# Refining a minibinder against a Nocardia DUF3806 protein

The target was a DUF3806 domain-containing protein from Nocardia.

Target sequence: MGEDRPYSEFELRRLAKQQVSPEFRAWLDREVDDLARLLHVVPRLAELDDPWTVDGLAAIEDAALVRFPNPGETVTDDEMAYLALCARGIGHTYLRAMGVGKWVWVQILDGNPIGAALEFPGIGVYVDPEESIRRVIFGREPATLARELHTLITWDTPVCP

Starting minibinder: MSYKEKKEKILKKLRSLLKNPEVKKDPKAVKTIKRLIELLENSPDGKDGAGFFFIYVKYLKIQ

Structure prediction before any mutation:
Amino acid sequence: MGEDRPYSEFELRRLAKQQVSPEFRAWLDREVDDLARLLHVVPRLAELDDPWTVDGLAAIEDAALVRFPNPGETVTDDEMAYLALCARGIGHTYLRAMGVGKWVWVQILDGNPIGAALEFPGIGVYVDPEESIRRVIFGREPATLARELHTLITWDTPVCP
Amino acid sequence: MSYKEKKEKILKKLRSLLKNPEVKKDPKAVKTIKRLIELLENSPDGKDGAGFFFIYVKYLKIQ
Repeated sequence: MGEDRPYSEFELRRLAKQQVSPEFRAWLDREVDDLARLLHVVPRLAELDDPWTVDGLAAIEDAALVRFPNPGETVTDDEMAYLALCARGIGHTYLRAMGVGKWVWVQILDGNPIGAALEFPGIGVYVDPEESIRRVIFGREPATLARELHTLITWDTPVCP
Repeated sequence: MSYKEKKEKILKKLRSLLKNPEVKKDPKAVKTIKRLIELLENSPDGKDGAGFFFIYVKYLKIQ
């Protein structure tokens, strides 16, 4: 197949244009409503004094494990919408916990549609919360989201030579 | 595909990227890729969900 490589200057300019696209703006504009809807569909999250914490990540994780007891290769529109709501809550929590960063509009993998991901200063990877919640439902390991956040918080921890 | 097979595929891609001359010119990309290799090589079998989001290195086209 093709080789993995740096983005060209053209691809970098296209990336910059995507950040001001009407599609991304519309997606960002739905955040307040979508976070409210997430609280509605994850009642344990709504019971927290502050939903956008590590306790909230656990609540989202538990709800998704119940909602997807045997996830398949394909998902219904309703299932995609549920995972997208989870992704918003996860990303919101990561941004709060990190204290820096932002949503970006990117195509992370060839063949995938453009979508929302997280960018953090000093961290050389995009974080895709839809992939984070997919790892929860397919991997079904405890505290997947909390461990992911911990990796982000400790990204710059010095490595002893 | 098993976790081990995915891990080895990702490691192969990351090591190949370190040899790319355009990547070598970007110290942030090199640092990021080396950190990902370290995290992935040191992950316990079957326990490191964090390893898979690592393939989303910024500004790199991953095939």

All structures and binding outcomes here were computed predictions, and none was measured in an experiment.

## Trial 1: V57I+Y59P

Both mutations fell in the binder's C-terminal tail. Val57 grazed target Gly124 and Val125, while Tyr59 made a backbone-to-backbone hydrogen bond with target Tyr7 and leaned on Leu12 and Leu15.

The predicted affinity of V57I+Y59P came out behind that of the starting design, which remained the incumbent. The variant had no reliable bound pose. Proline lacks an amide hydrogen and restricts the backbone, so it may have disrupted the pairing with Tyr7, although V57I could also have contributed.

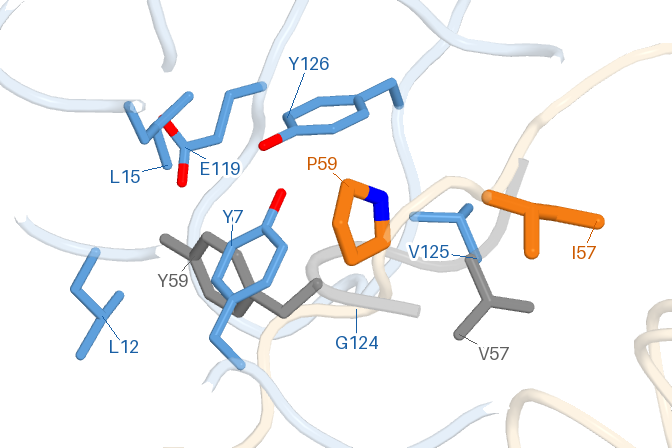
Y59P and V57I near target Tyr7, Leu12, Leu15, Gly124 and Val125, with old side chains gray, new ones orange and target residues blue. The close-ups each come from a single predicted structure, whose polar contacts are dashed; some don't hold up in repeat predictions, and the text doesn't count them.

## Trial 2: E38K+L60M

Glu38, on binder helix 3, lay against target Val159, and Leu60 in the tail rested on target Pro6.

Here E38K+L60M kept predicted binding about steady, and the incumbent stayed. Met60 still covered Pro6, Lys38 found no lasting partner, and binder Gln63 lost touch with target Glu3. Methionine was probably a fair nonpolar substitute for leucine, and the lost contacts appeared to cost little.

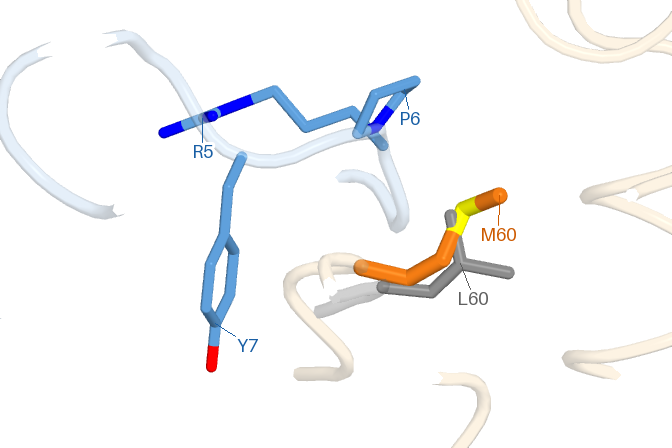
L60M beside target Arg5, Pro6 and Tyr7.

## Trial 3: K47Y+F54L

Lys47, in the binder loop before helix 4, only brushed target Glu141 and Arg147. Phe54, on that helix, had no consistent target contact.

Applied to this binder, K47Y+F54L was predicted to be roughly neutral, and it was not kept. Tyr47 settled against Glu141 and Arg147 and hydrogen-bonded to the latter, while Leu54 just reached target Glu131 and Arg135. Binder Lys61 also came near target Arg14, and repulsion between these positive charges may have offset any gain.

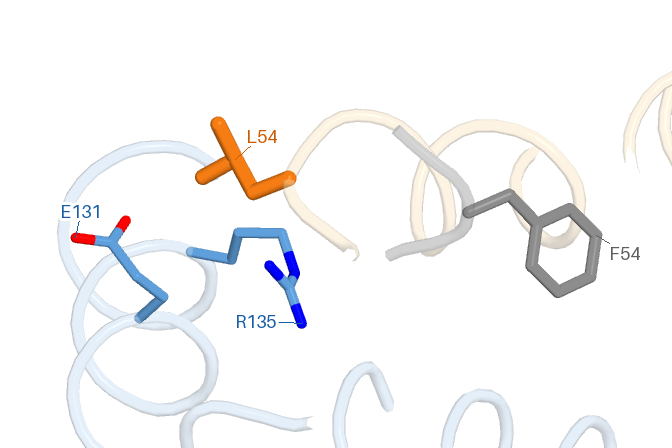
F54L near target Glu131 and Arg135, with the old binder laid onto the new pose.

## Trial 4: G49R+K58I

Binder Gly49 sat in a loop at the edge of target Arg147. Lys58, in the tail, nestled among target Glu119, Gly124, Val125 and Tyr126. It formed a salt bridge with Glu119, hydrogen-bonded to the Ile123 backbone and paired its own backbone with that of Gly124.

For G49R+K58I, modelled affinity was lower than the incumbent's, and no dependable complex emerged. Isoleucine cannot form a salt bridge, which made K58I a plausible cause, but replacing a flexible glycine with arginine may also have strained the loop.

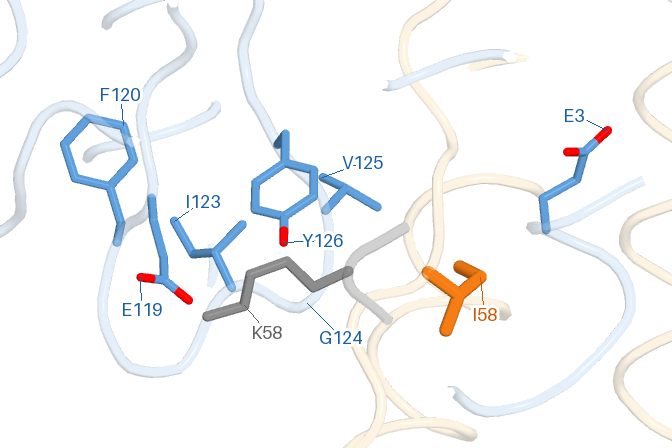
K58I among target Glu119, Phe120, Ile123, Gly124, Val125 and Tyr126.

## Trial 5: Y59G

This mutation removed the side chain of binder Tyr59, which touched target Leu12 and Leu15 while its backbone bonded to target Tyr7.

Set against the incumbent, Y59G came out ahead in predicted affinity and was carried forward. Gly59 kept the backbone bond and gave up the leucine contacts. The contacts alone did not explain the gain; perhaps the bulky ring had kept the tail from lying comfortably along the target.

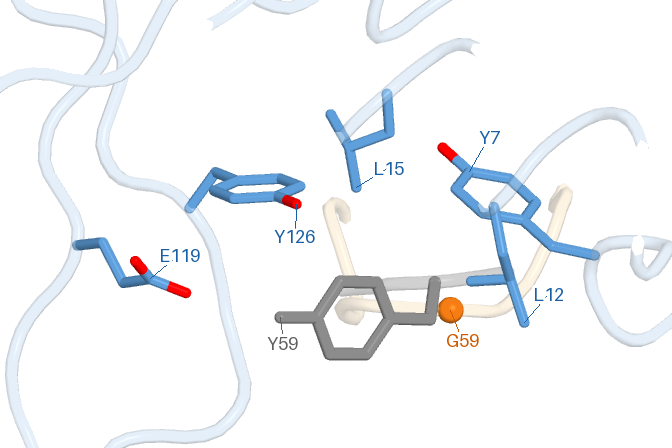
Y59G beside target Tyr7, Leu12 and Leu15.

## Trial 6: K28L+G59N

Lys28, on binder helix 3, had no stable partner on the target, and Gly59 offered only its backbone bond to target Tyr7.

Here K28L+G59N raised predicted binding and became the incumbent. Leu28 lay across target Gly122, Ile123 and Gly124. Asn59 retained the backbone bond and fitted against target Tyr7 and Leu12. Elsewhere, binder Lys31 and Thr32 gained hydrogen bonds to the backbones of Gly122 and Gly124, respectively, and binder Lys47 formed a salt bridge with target Glu141.

Glycines leave a loop's backbone exposed, so leucine may have found a flat surface there and helped seat helix 3. The trial did not separate its effect from that of G59N.

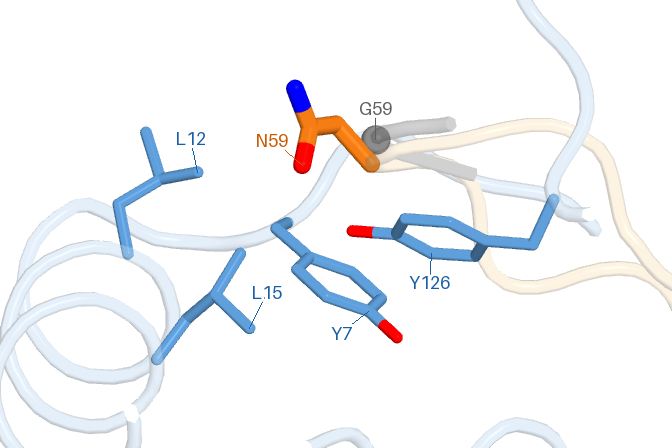
G59N beside target Tyr7, Leu12, Leu15 and Tyr126.

## Trial 7: T32H+Q63H

Thr32, on binder helix 3, pressed against target Gly124 and hydrogen-bonded to its backbone. Gln63, the binder's last residue, made a backbone hydrogen bond to target Asp4.

T32H+Q63H was predicted to be strongly detrimental to binding and was dropped. The variant could not be placed on the target with confidence. A histidine ring was probably hard to accommodate where the small threonine had met the target loop, though Q63H could not be excluded as a cause.

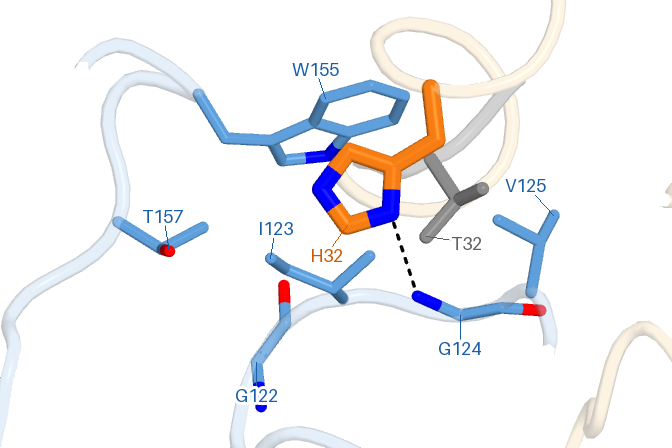
T32H near target Gly122, Ile123, Gly124, Val125 and Trp155.

## Trial 8: R35I+Y56K

Arg35, on binder helix 3, lay on target Trp155 and hydrogen-bonded to the backbones of Thr154, Trp155 and Thr157. Tyr56, on helix 4, contacted target Ile108, Tyr126 and Glu131 and paired backbones with Tyr126.

The computed affinity of R35I+Y56K fell behind the incumbent's. Ile35 still touched Trp155 but made none of arginine's hydrogen bonds. Lys56 kept the Ile108 and Tyr126 interactions and bonded to target Tyr7, but left Glu131. Binder Lys31, Glu38 and Leu39 also lost interactions with target Gly122, Val159 and Thr151, respectively, suggesting that the two mutations together loosened helix 3.

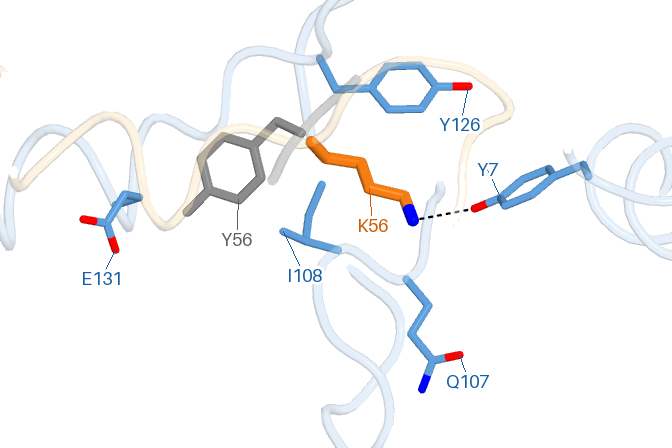
Y56K among target Tyr7, Ile108, Tyr126 and Glu131.

## Trial 9: K31L+I55K

Lys31, on binder helix 3, linked two target loops through a hydrogen bond to the Gly122 backbone and a salt bridge with Asp156. Ile55, on helix 4, skimmed target Ile108 and Leu109.

Here K31L+I55K sharply lowered predicted binding, leaving no trustworthy pose, and the incumbent stood. The pair removed a charge from a polar site and introduced one beside a nonpolar patch. Either mismatch could have been responsible.

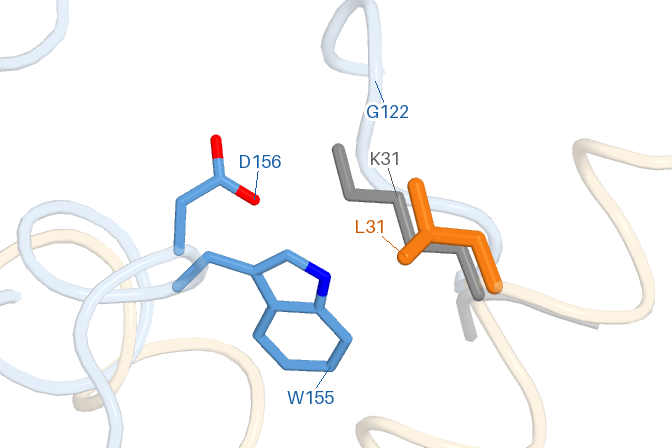
K31L near target Gly122, Trp155 and Asp156, with the variant laid onto the earlier design's pose.

## Trial 10: L28D+R35L

Both mutations lay on binder helix 3. Leu28 covered target Gly122 through Gly124, and Arg35 held target Trp155 and the surrounding backbone.

Applied to the incumbent, L28D+R35L was predicted to be highly detrimental, and it was discarded. No convincing binding mode remained. Aspartate is costly to pull out of water without a positive partner, and leucine's side chain cannot donate hydrogen bonds, so the helix may have lost its hold at both sites.

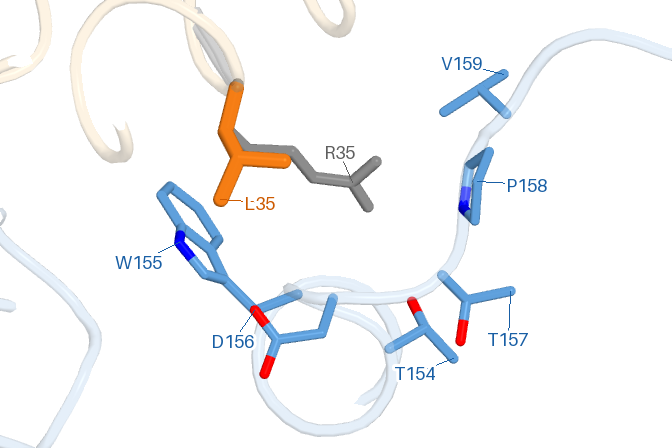
R35L near target Thr154, Trp155, Asp156 and Thr157, with the variant laid onto the earlier design's pose.

## Trial 11: L17Q+L28A

Leu17, on binder helix 1, rested against target Asp4, while Leu28 spanned the target loop from Gly122 to Gly124.

Expected affinity for L17Q+L28A was far lower than the incumbent's, and its position on the target was uncertain. Alanine may have been too short to cover the loop. The polar Gln17 could equally have disturbed the binder's fold or its fit near Asp4.

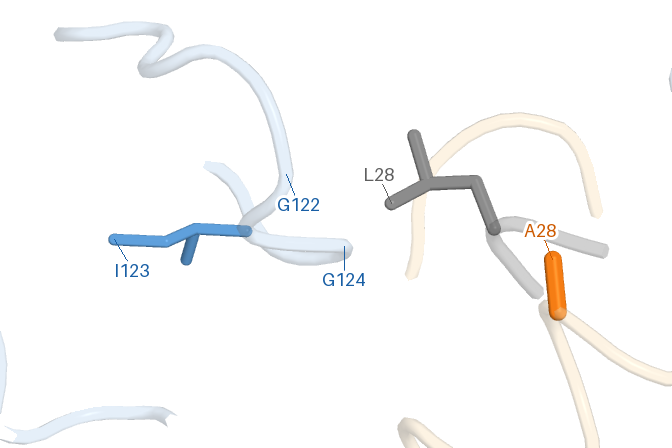
L28A beside target Gly122, Ile123 and Gly124.

## Trial 12: K31T+I62L

Binder Lys31 engaged the backbone of target Gly122 and the charge of Asp156. Ile62, near the tip of the tail, made only glancing contact with target Asp4.

K31T+I62L trailed the incumbent in predicted affinity. Leu62 sat more closely against Asp4, but Thr31 made no persistent target contact. The likeliest reading, consistent with trial 9, was that position 31 needed lysine's reach and positive charge, although neither trial changed it alone.

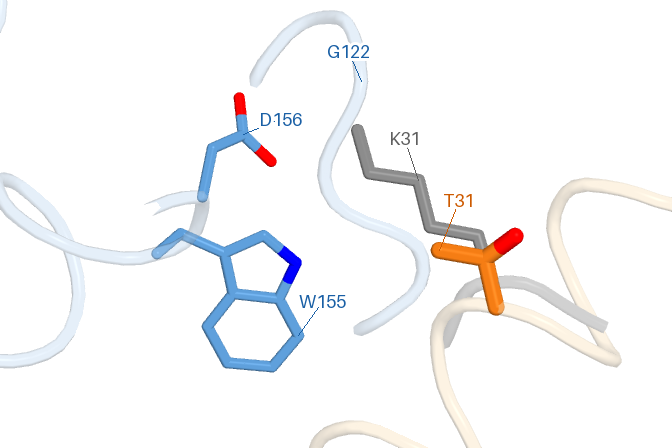
K31T near target Gly122, Trp155 and Asp156.

## Trial 13: E22L+N59Y

Glu22, on binder helix 2, lightly touched target Pro6. Asn59 paired backbones with target Tyr7 and fitted against Tyr7 and Leu12.

Here E22L+N59Y lowered modelled binding and was set aside. Leu22 made fuller contact with Pro6, and the restored Tyr59 kept the backbone bond while reaching target Leu12 and Leu15. However, binder Tyr56 no longer leaned on target Tyr126. Together with trial 5, this suggested that a large ring at position 59 disturbed the nearby fit, with the effect of E22L unresolved.

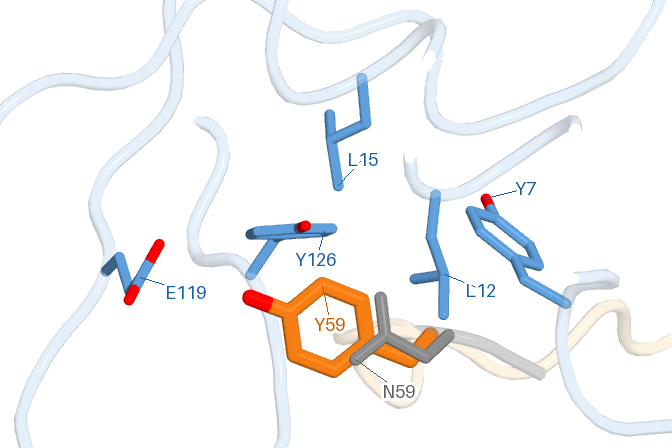
N59Y among target Tyr7, Leu12, Leu15 and Tyr126.

## Trial 14: G51F+I55F

Two phenylalanines were introduced on binder helix 4. Gly51 had no regular contact with the target, and Ile55 lay at the fringe of target Ile108 and Leu109.

G51F+I55F was predicted to be beneficial for binding and became the incumbent. Phe51 still had no steady partner, and Phe55 remained at the fringe, so the contacts did not account for the gain. Replacing a helical glycine and adding nonpolar bulk may have steadied the binder itself.

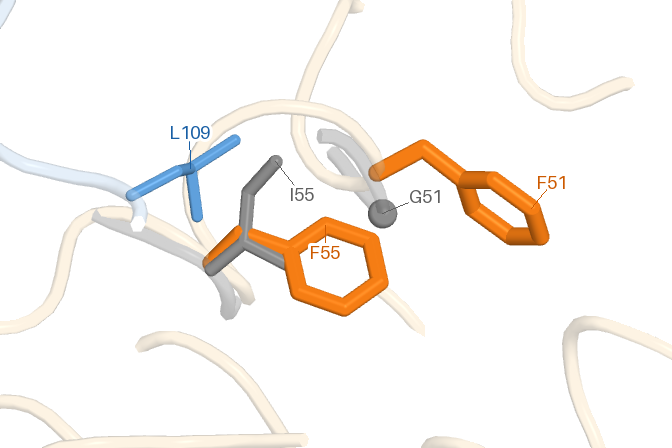
I55F and G51F, shown with target Leu109.

## Trial 15: F53P

Phe53, on binder helix 4, sat against the nonpolar side chains of target Val125 and Trp155.

Predicted affinity for F53P was lower, and the incumbent was retained. Pro53 scarcely reached target Val125 and Tyr126. Binder Tyr56 gained contact with target Leu109, but binder Leu28 slipped off target Ile123, and binder Lys47 lost its packing against target Glu141 and a backbone hydrogen bond to Arg147. Proline probably both left a hydrophobic patch uncovered and distorted the helix.

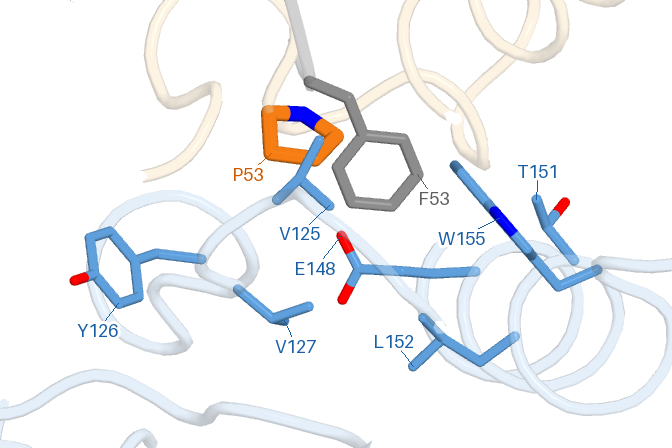
F53P near target Val125, Tyr126, Thr151 and Trp155.

## Trial 16: K13R+K58R

Lys13, on binder helix 1, lay against target Asp4 and formed a salt bridge with it. Lys58 formed its own with target Glu119, ran along Gly124 through Tyr126 and paired backbones with Gly124.

The predicted affinity of K13R+K58R came out ahead, making it the incumbent. Arg13 kept the salt bridge without the close packing. Arg58 preserved lysine's interactions and added hydrogen bonds to the backbones of target Phe120 and Ile123. Binder Val23 replaced Glu22 against target Pro6, and binder Ile62 settled onto Asp4.

Arginine's broad guanidinium group can serve a carboxylate and backbone carbonyls at once. This plausibly helped at position 58, although neither mutation was tested alone.

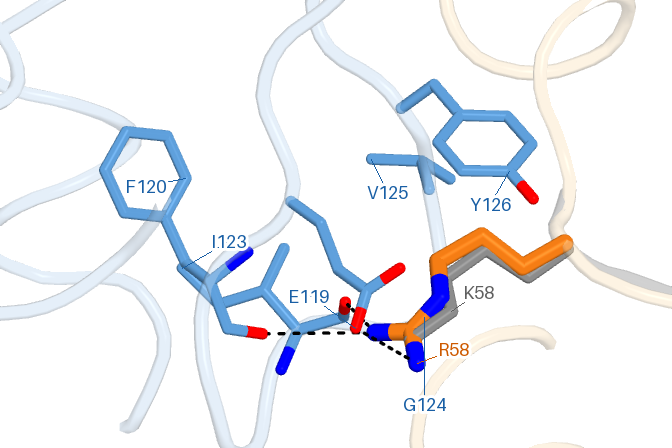
K58R among target Glu119, Phe120, Ile123, Gly124, Val125 and Tyr126.

## The final design

The best design came from trial 16 and carried K13R+K28L+G51F+I55F+K58R+Y59N relative to the start. It was predicted to bind far better than the starting design, and its interface was modelled with confidence.

Final sequence: MSYKEKKEKILKRLRSLLKNPEVKKDPLAVKTIKRLIELLENSPDGKDGAFFFFFYVRNLKIQ

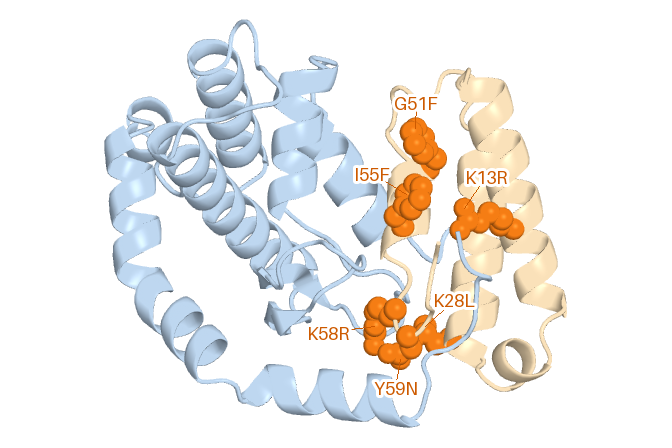
The final complex, with the target pale blue, the binder pale orange and the side chains that differ from the start as orange spheres.

## What this target wants from a binder

The predictions favored a binder that engaged exposed target backbone. Binder positions 56, 58, 59 and 61 paired their own backbones with target Tyr126, Gly124, Tyr7 and Arg5, respectively. Position 59 did better with glycine than tyrosine, and asparagine served there in the best design.

Long, positive side chains were favored where acids or backbone carbonyls lay within reach: binder Arg58 at target Glu119, Lys31 at target Gly122 and Asp156, Arg35 around target Trp155, and Arg13 at target Asp4. Close packing came from binder Leu28 and the small Thr32 on the target's Gly122 to Gly124 loop, and from the binder's aromatic Phe53 and Tyr56 near target Val125 and Ile108. Phenylalanines at binder positions 51 and 55 helped as a pair despite little target contact.

The predictions argued against proline at binder position 53. With less certainty, because these mutations came in pairs, they also argued against proline at 59, a tiny or acidic residue at 28, a ring at 32, lysine at 55 or 56, and loss of the positive side chains at 31, 35 and 58.